The target is a carrier domain-containing protein from the PVC group.

Target sequence: MDENIEQQIKEMIVERLFLKIKPQDMENDKGLIDVYGIDSFNIMEIVVGLEELYGITIKPGEFKLSNFKTVGTIAEFVRSKKK

Starting antibody Fv, numbered sequentially along each chain: VH: QVQLQQSGAELVKPGASVKLSCKASGYSFTLDNVYWVKQRPGQGLEWIGEIWVLRALANFNEKFKSKATLTVDKSSSTAYMQLSSLTSEDSAVYYCTRGIIFLYWGQGTLVTVSA VL: DIQMTQSPASLSVSVGETVTITCRASENIIDELAWYQQKQGKSPQLLVYAADILADGVPSRFSGSGSGTQYSLKINSLQSEDFGSYYCQHDYTDYVTFGGGTKLEIK

Structure prediction before any mutation:
């Protein structure tokens, strides 16, 4: 479960947003918006994808850049939400 | 081409309520998080609250929790804010904005509370 | 709640000068800070997010810096269209807080 969260998130992002890069080419610590050019609107699509993938519930106050800046911060957020 | 079109200026009496609208276009409204911001004349910006459109779940600045009600109409891609029990302190321009960073803003709605 | 102290409150400068505006948070906000420009009668416009990342279309004469509790917006070689009000903003907690603003006026 926890060992592969980052890879699962990369795969979900690439598939859900139709990115032209391979999941293995995404780095955990690079900005989704400023490095990978993911539109800020697509961050909300990532939120939905995380809820579907992990069965978690994300609250309005949690929609903030500190949680969704990078694959790494998303993974930490997901780990904090899992039961 | 993302646009947030806000409703027109309101002149209202103390004690009344007003309902402001923010109509979205050019993006997927149902996945959005809409924020509302107050600006009194000659003053700074003050966050009122936010609503996650998909689940109609709101989060408020405590100062505005009893003043503002946030709702959405998914079919018209419109977010609403109702302000209740109006006083002169509620006279301000009210903005809507959206997303995880506030890149796009509505043009603002002027509310004037006058006896 | 995290307090944001923005300074100066106003500044009178000439075109071509370099301006620095500061924002101090009451707690570490871990670079979760944005800067906005607001021209009179207009909506705010995003300049910088995540402390130092320029929004698309913002001229390179604008730059953000800082960490922890101390953040700055710098405007190099000020141009006539840069006059207006500037606000910092954090969203580190589940609240959003703006600084008090800086009014930038022509000398």
């Amino acid at each position: 479960m926890d060992e592969n969260i980052e890879q699962q998130i990369k795969e979900m992002i690439v598939e859900r947003l139709f990115l032209k890069i391979k999941p293995q080419d995404m780095e955990n610590d690079k900005g989704l918006i400023d490095v990978y050019g993911i539109d800020s609107f697509n961050i909300m699509e990532i939120v939905v994808g995380l809820e579907e993938l992990y069965g978690i519930t994300i609250k309005p106050g949690e929609f903030k850049l500190s949680n969704f800046k990078t694959v790494g911060t998303i993974a930490e957020f997901v780990r904090s939400k899992k039961k | 081409q993302v646009q947030l079109q806000q409703s027109g200026a309101e002149l209202v009496k103390p004690g009344a309520s007003v309902k402001l609208s923010c109509k979205a276009s050019g993006y997927s409204f149902t996945l959005d998080n809409v924020y509302w911001v107050k600006q009194r004349p000659g003053q700074g910006l003050e966050w009122i609250g936010e609503i996650w459109v998909l689940r109609a779940l709101a989060n408020f600045n405590e100062k505005f929790k009893s003043k503002a009600t946030l709702t959405v109409d998914k079919s018209s891609s419109t977010a609403y804010m109702q302000l209740s029990s109006l006083t002169s302190e509620d006279s301000a321009v009210y903005y809507c904005t959206r997303g995880i960073i506030f890149l796009y803003w509505g043009q603002g709605t002027l509310v004037t509370v006058s006896a | 709640d995290i307090q944001m102290t923005q300074s100066p409150a106003s500044l009178s400068v000439s075109v071509g000068e370099t301006v620095t505006i500061t924002c101090r948070a009451s707690e570490n906000i871990i670079d979760e800070l944005a800067w906005y420009q607001q021209k009179q009668g207009k909506s705010p416009q995003l300049l910088v997010y995540a402390a130092d990342i320029l929004a698309d279309g913002v001229p390179s004469r604008f730059s953000g810096s800082g960490s922890g509790t101390q953040y700055s917006l710098k405007i190099n070689s000020l141009q006539s269209e840069d006059f207006g009000s500037y606000y910092c903003q954090h969203d580190y907690t589940d609240y959003v807080t703006f600084g008090g603003g800086t009014k930038l006026e022509i000398k």

No experimental measurements are used; all structures and binding effects are computational predictions.

## Heavy D32V and L57F

Heavy D32 grazes target M44, while heavy L57 rests on target P60. Applied together, D32V and L57F yield a much looser predicted binder. No reliable pose emerges, so neither mutation can be singled out.

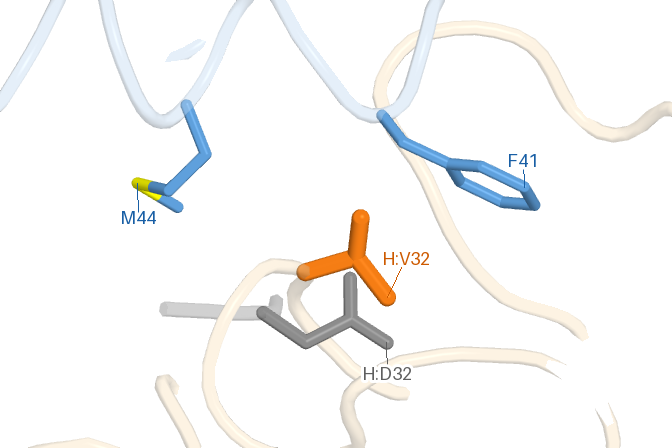
Heavy D32V near target F41 and M44, with the old side chain gray, the new one orange and target residues blue. Throughout, dashed lines are the polar contacts of just the one model drawn; the discussion ignores those that don't recur across predictions.

## Heavy W52Y and R55H

In CDR-H2, heavy W52 lies against target V47, E51, P60 and F63, and heavy R55 forms a salt bridge with E51. Bearing W52Y and R55H, the binder is predicted to bind more strongly and becomes the baseline. Both new residues hydrogen-bond to E51. Y52 exchanges V47 for target I58, and heavy N59 now reaches P60. Tyrosine plausibly suits this partly polar surface, although the mutations may share the credit.

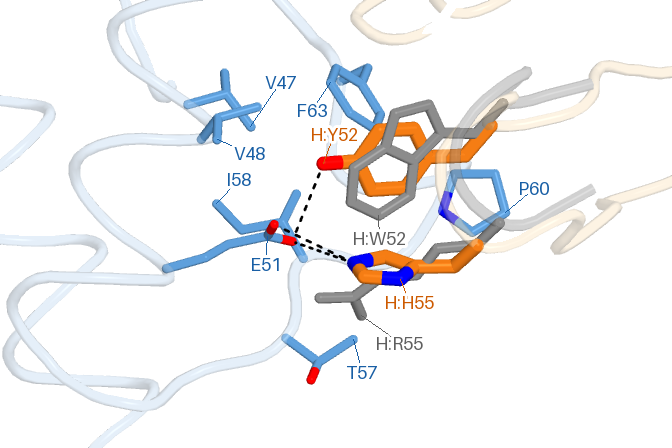
Heavy W52Y and R55H beside target V47, E51, I58, P60 and F63.

## Light D31G

Light D31, in CDR-L1, has no lasting target contact. Under D31G, predicted affinity holds steady, and the baseline stays. Glycine also makes no steady contact, and a backbone hydrogen bond from light T93 to target K64 disappears at little apparent cost.

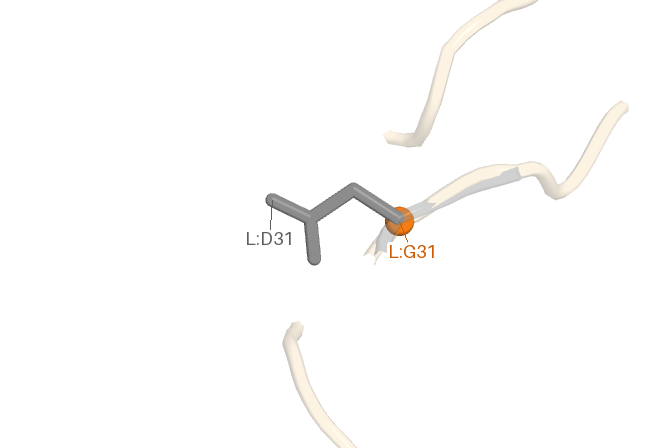
Light D31G, with no target residue close enough to draw.

## Heavy L31V and light D94L

Heavy L31 contacts helical target residues E45 and V48, and light D94 contacts target G61. Introduced together, L31V and D94L severely compromise computed affinity and are discarded. The pose is uncertain; valine's shorter reach or the loss of aspartate's polarity could be responsible.

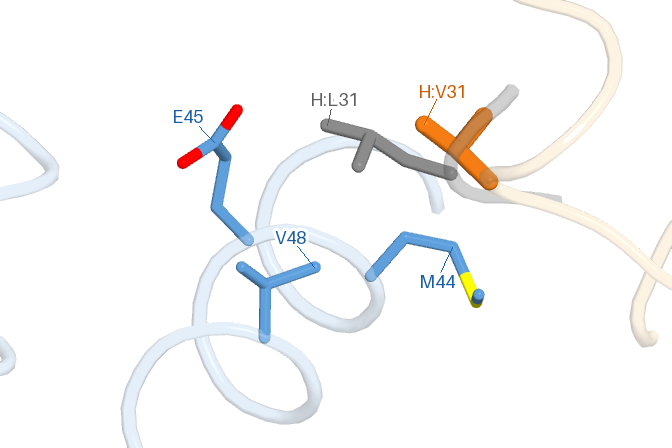
Heavy L31V beside target M44, E45 and V48.

## Heavy Y52K and L57Q

Heavy Y52 hydrogen-bonds to target E51 and covers I58, P60 and F63, while heavy L57 also touches P60. Y52K with L57Q yields a far looser modelled binder, with no dependable pose. Lysine might pair with E51 but probably cannot replace the ring's packing, and glutamine may add to the loss.

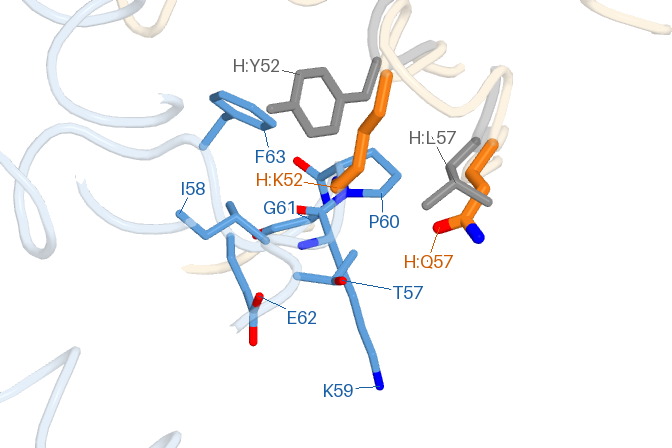
Heavy Y52K and L57Q, laid onto the earlier design's pose, near target I58, P60 and F63.

## Heavy E50Y

Heavy E50 sits against target P60. Bearing E50Y, the binder is expected to bind much less strongly, and the mutation is dropped. No convincing pose is found. A bulky ring may not fit beside the proline, or the carboxylate may support the surrounding antibody loops.

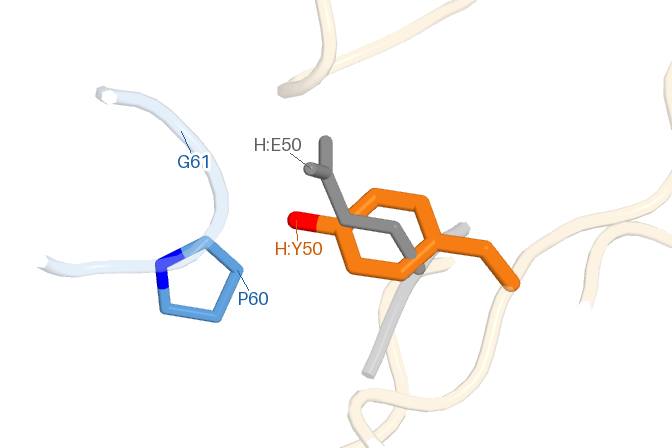
Heavy E50Y beside target P60 and G61.

## Heavy L103D

Heavy L103, in CDR-H3, makes no persistent contact with the target. Under L103D, predicted affinity goes up, and this mutant becomes the baseline. Aspartate hydrogen-bonds to target S40. The gain probably comes from placing an acceptor within reach of the serine, where leucine could offer none.

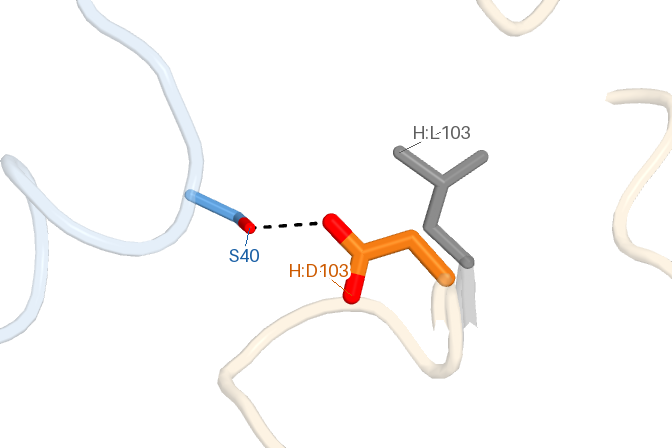
Heavy L103D beside target S40.

## Heavy A58T and light Y92L

Heavy A58 only brushes target P60, as light Y92 does target K64. With A58T and Y92L introduced, computed affinity is conserved, so neither is kept. T58 remains marginal, the L92 backbone hydrogen-bonds to K64, and light D94 leaves target G61. These small shifts may offset each other.

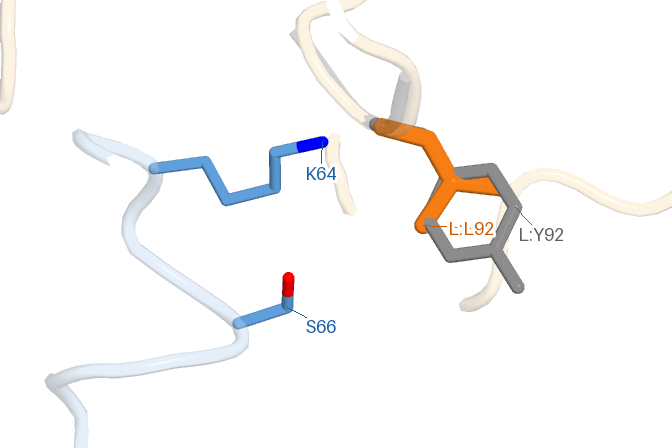
Light Y92L near target K64 and S66.

## Heavy I100R

Heavy I100, in CDR-H3, nestles among target I43, F63, K64, L65 and F68. I100R yields a much looser predicted binder and is rejected. Although the mutant has no trustworthy pose, a likely explanation is the cost of burying a long, charged side chain in this largely hydrophobic pocket.

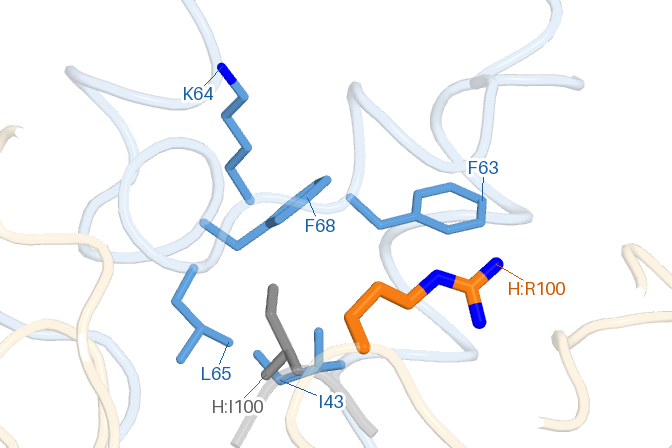
Heavy I100R among target I43, F63, K64, L65 and F68.

## Light E32A

Light E32 touches target L65 and S66 and hydrogen-bonds to the S66 backbone. Bearing E32A, the binder is predicted to bind with essentially unchanged strength, and the baseline stands. Alanine sustains none of these contacts, suggesting that the hydrogen bond barely repays the cost of taking glutamate out of water.

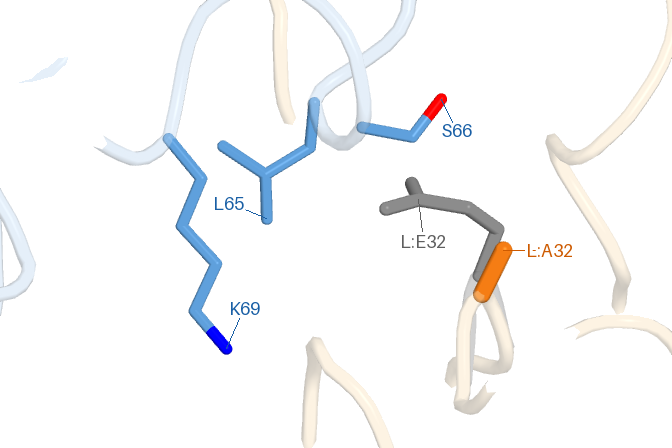
Light E32A near target L65, S66 and K69.

## Heavy Y35D and E50F

Heavy Y35 hydrogen-bonds to the backbone of target F63, and heavy E50 abuts target P60. Under Y35D and E50F, modelled affinity falls sharply, and no pose is well defined. Phenylalanine may repeat the difficulty seen with E50Y, while aspartate is probably too short to replace the tyrosine's bond.

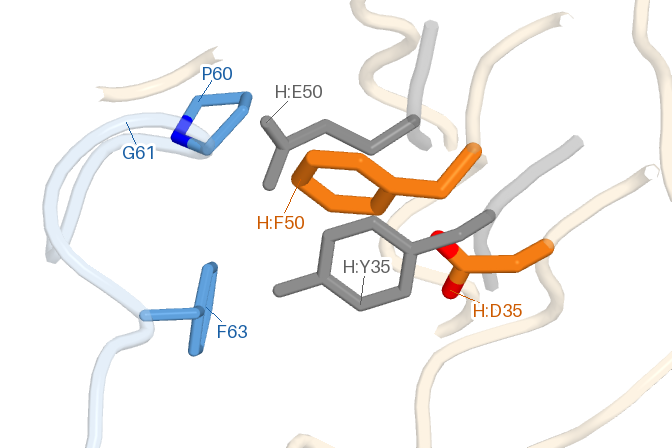
Heavy Y35D and E50F near target P60, G61 and F63.

## Heavy L31I and L57T

Heavy L31 lies on target E45 and V48, and heavy L57 on target P60. Introduced together, L31I and L57T improve predicted affinity, giving a new baseline. I31 keeps leucine's contacts and adds target M44, while the smaller T57 still meets P60. Isoleucine may fit the helix more closely, but its contribution cannot be separated from threonine's.

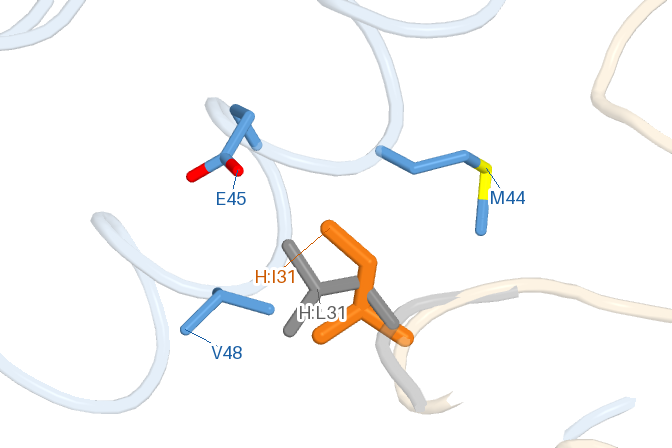
Heavy L31I against target M44, E45 and V48.

## Light I30K and E32A

Light I30 has no steady target contact, whereas light E32 engages target L65 and S66. I30K with E32A yields a binder computed to be about equivalent to the baseline, which is retained. Neither new residue holds on to the target, again suggesting that this part of CDR-L1 contributes little.

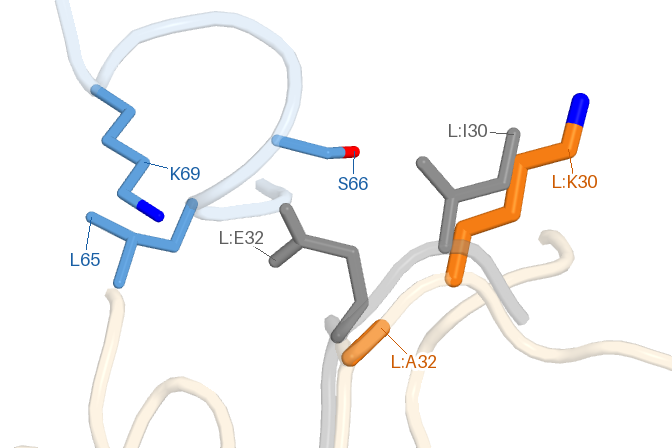
Light I30K and E32A, with target L65, S66 and K69.

## Heavy Y27W and light D91Q

Heavy Y27 leans on target F41, and light D91 forms a salt bridge with target K64. Bearing Y27W and D91Q, the binder shows about the same predicted strength, so neither carries forward. W27 retains F41. Q91 still touches K64 and hydrogen-bonds to the target F63 backbone, perhaps compensating for the lost salt bridge and light T93's lost backbone bond to K64.

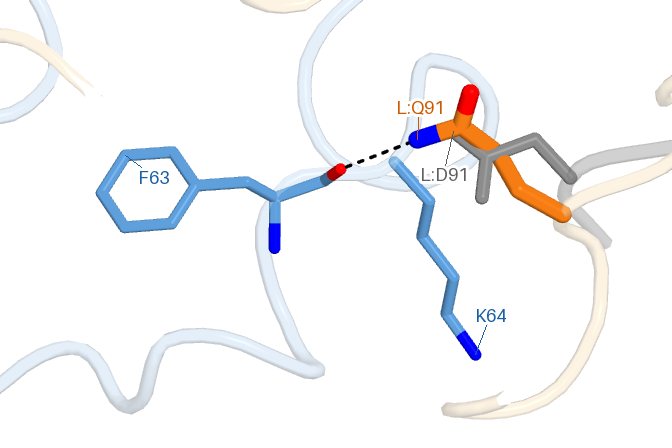
Light D91Q beside target F63 and K64.

## Heavy Y27V and R98W

Heavy Y27 and R98 both contact target F41, and R98 also hydrogen-bonds to target S40. Under Y27V and R98W, expected affinity drops steeply, and the pair is discarded. Both replacements still touch F41, but the S40 bond is gone. Heavy I31 loses target E45 and V48, and heavy E50 loses P60. New contacts by heavy D32 and Y52 suggest that the interface shifts into a poorer fit.

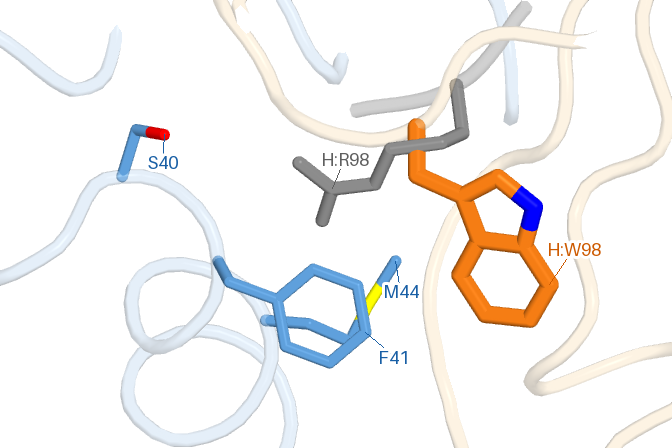
Heavy R98W near target S40, F41 and M44.

## Heavy L54F and I100Y

Heavy L54 skims target V48 and E51, while heavy I100 fills the pocket around target F63 and L65. Introduced together, L54F and I100Y greatly compromise predicted affinity and are not kept. F54 settles on V48, and Y100 reaches target I33 but loses F68, while light Y49 separates from L65. Tyrosine may be too large or polar for the pocket, although L54F could also contribute.

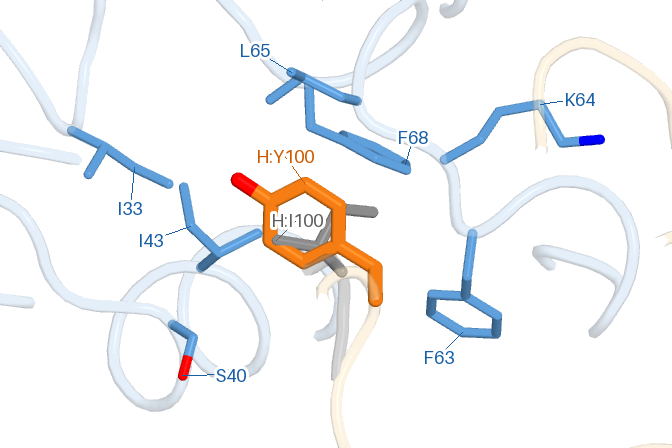
Heavy I100Y among target I33, I43, F63, K64, L65 and F68.

## The resulting design

The best design carries heavy L31I, W52Y, R55H, L57T and L103D. It is predicted to bind far more strongly than the starting antibody, with a confidently modelled interface.

Final sequence: VH: QVQLQQSGAELVKPGASVKLSCKASGYSFTIDNVYWVKQRPGQGLEWIGEIYVLHATANFNEKFKSKATLTVDKSSSTAYMQLSSLTSEDSAVYYCTRGIIFDYWGQGTLVTVSA VL: DIQMTQSPASLSVSVGETVTITCRASENIIDELAWYQQKQGKSPQLLVYAADILADGVPSRFSGSGSGTQYSLKINSLQSEDFGSYYCQHDYTDYVTFGGGTKLEIK

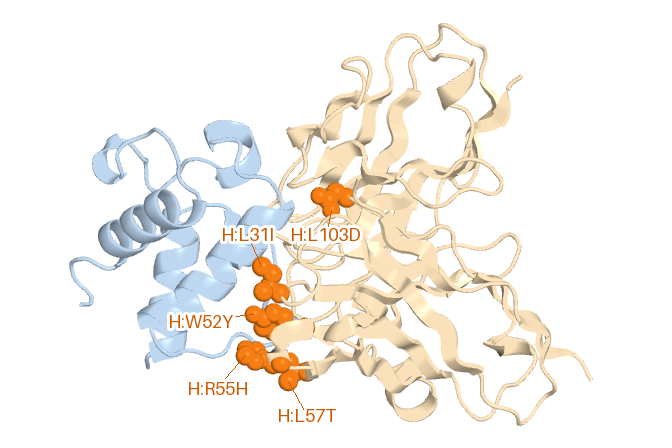
The final complex, with the target pale blue, the binder pale orange and side chains that differ from the start as orange spheres.

## What the target wants

The predictions favor an interface carried mainly by the heavy chain. A compact hydrophobic side chain, heavy I100, suits the pocket lined by target I43, F63, L65 and F68, and heavy I31 suits the helical face at M44, E45 and V48. Heavy Y52 and H55 offer hydrogen bonds to target E51, with the tyrosine ring also covering I58, P60 and F63. Modest heavy T57 suffices beside target P60, and heavy D103 supplies an acceptor for target S40.

The models also favor keeping heavy Y35 at the target F63 backbone and heavy Y27 and R98 around target F41, although these are tested only in pairs. Light 30 to 32, 91 and 92 appear tolerant of the mutations tried. The clearest things to avoid are arginine at heavy 100 and an aromatic ring at heavy 50, with more tentative evidence against tyrosine at heavy 100 and lysine at heavy 52.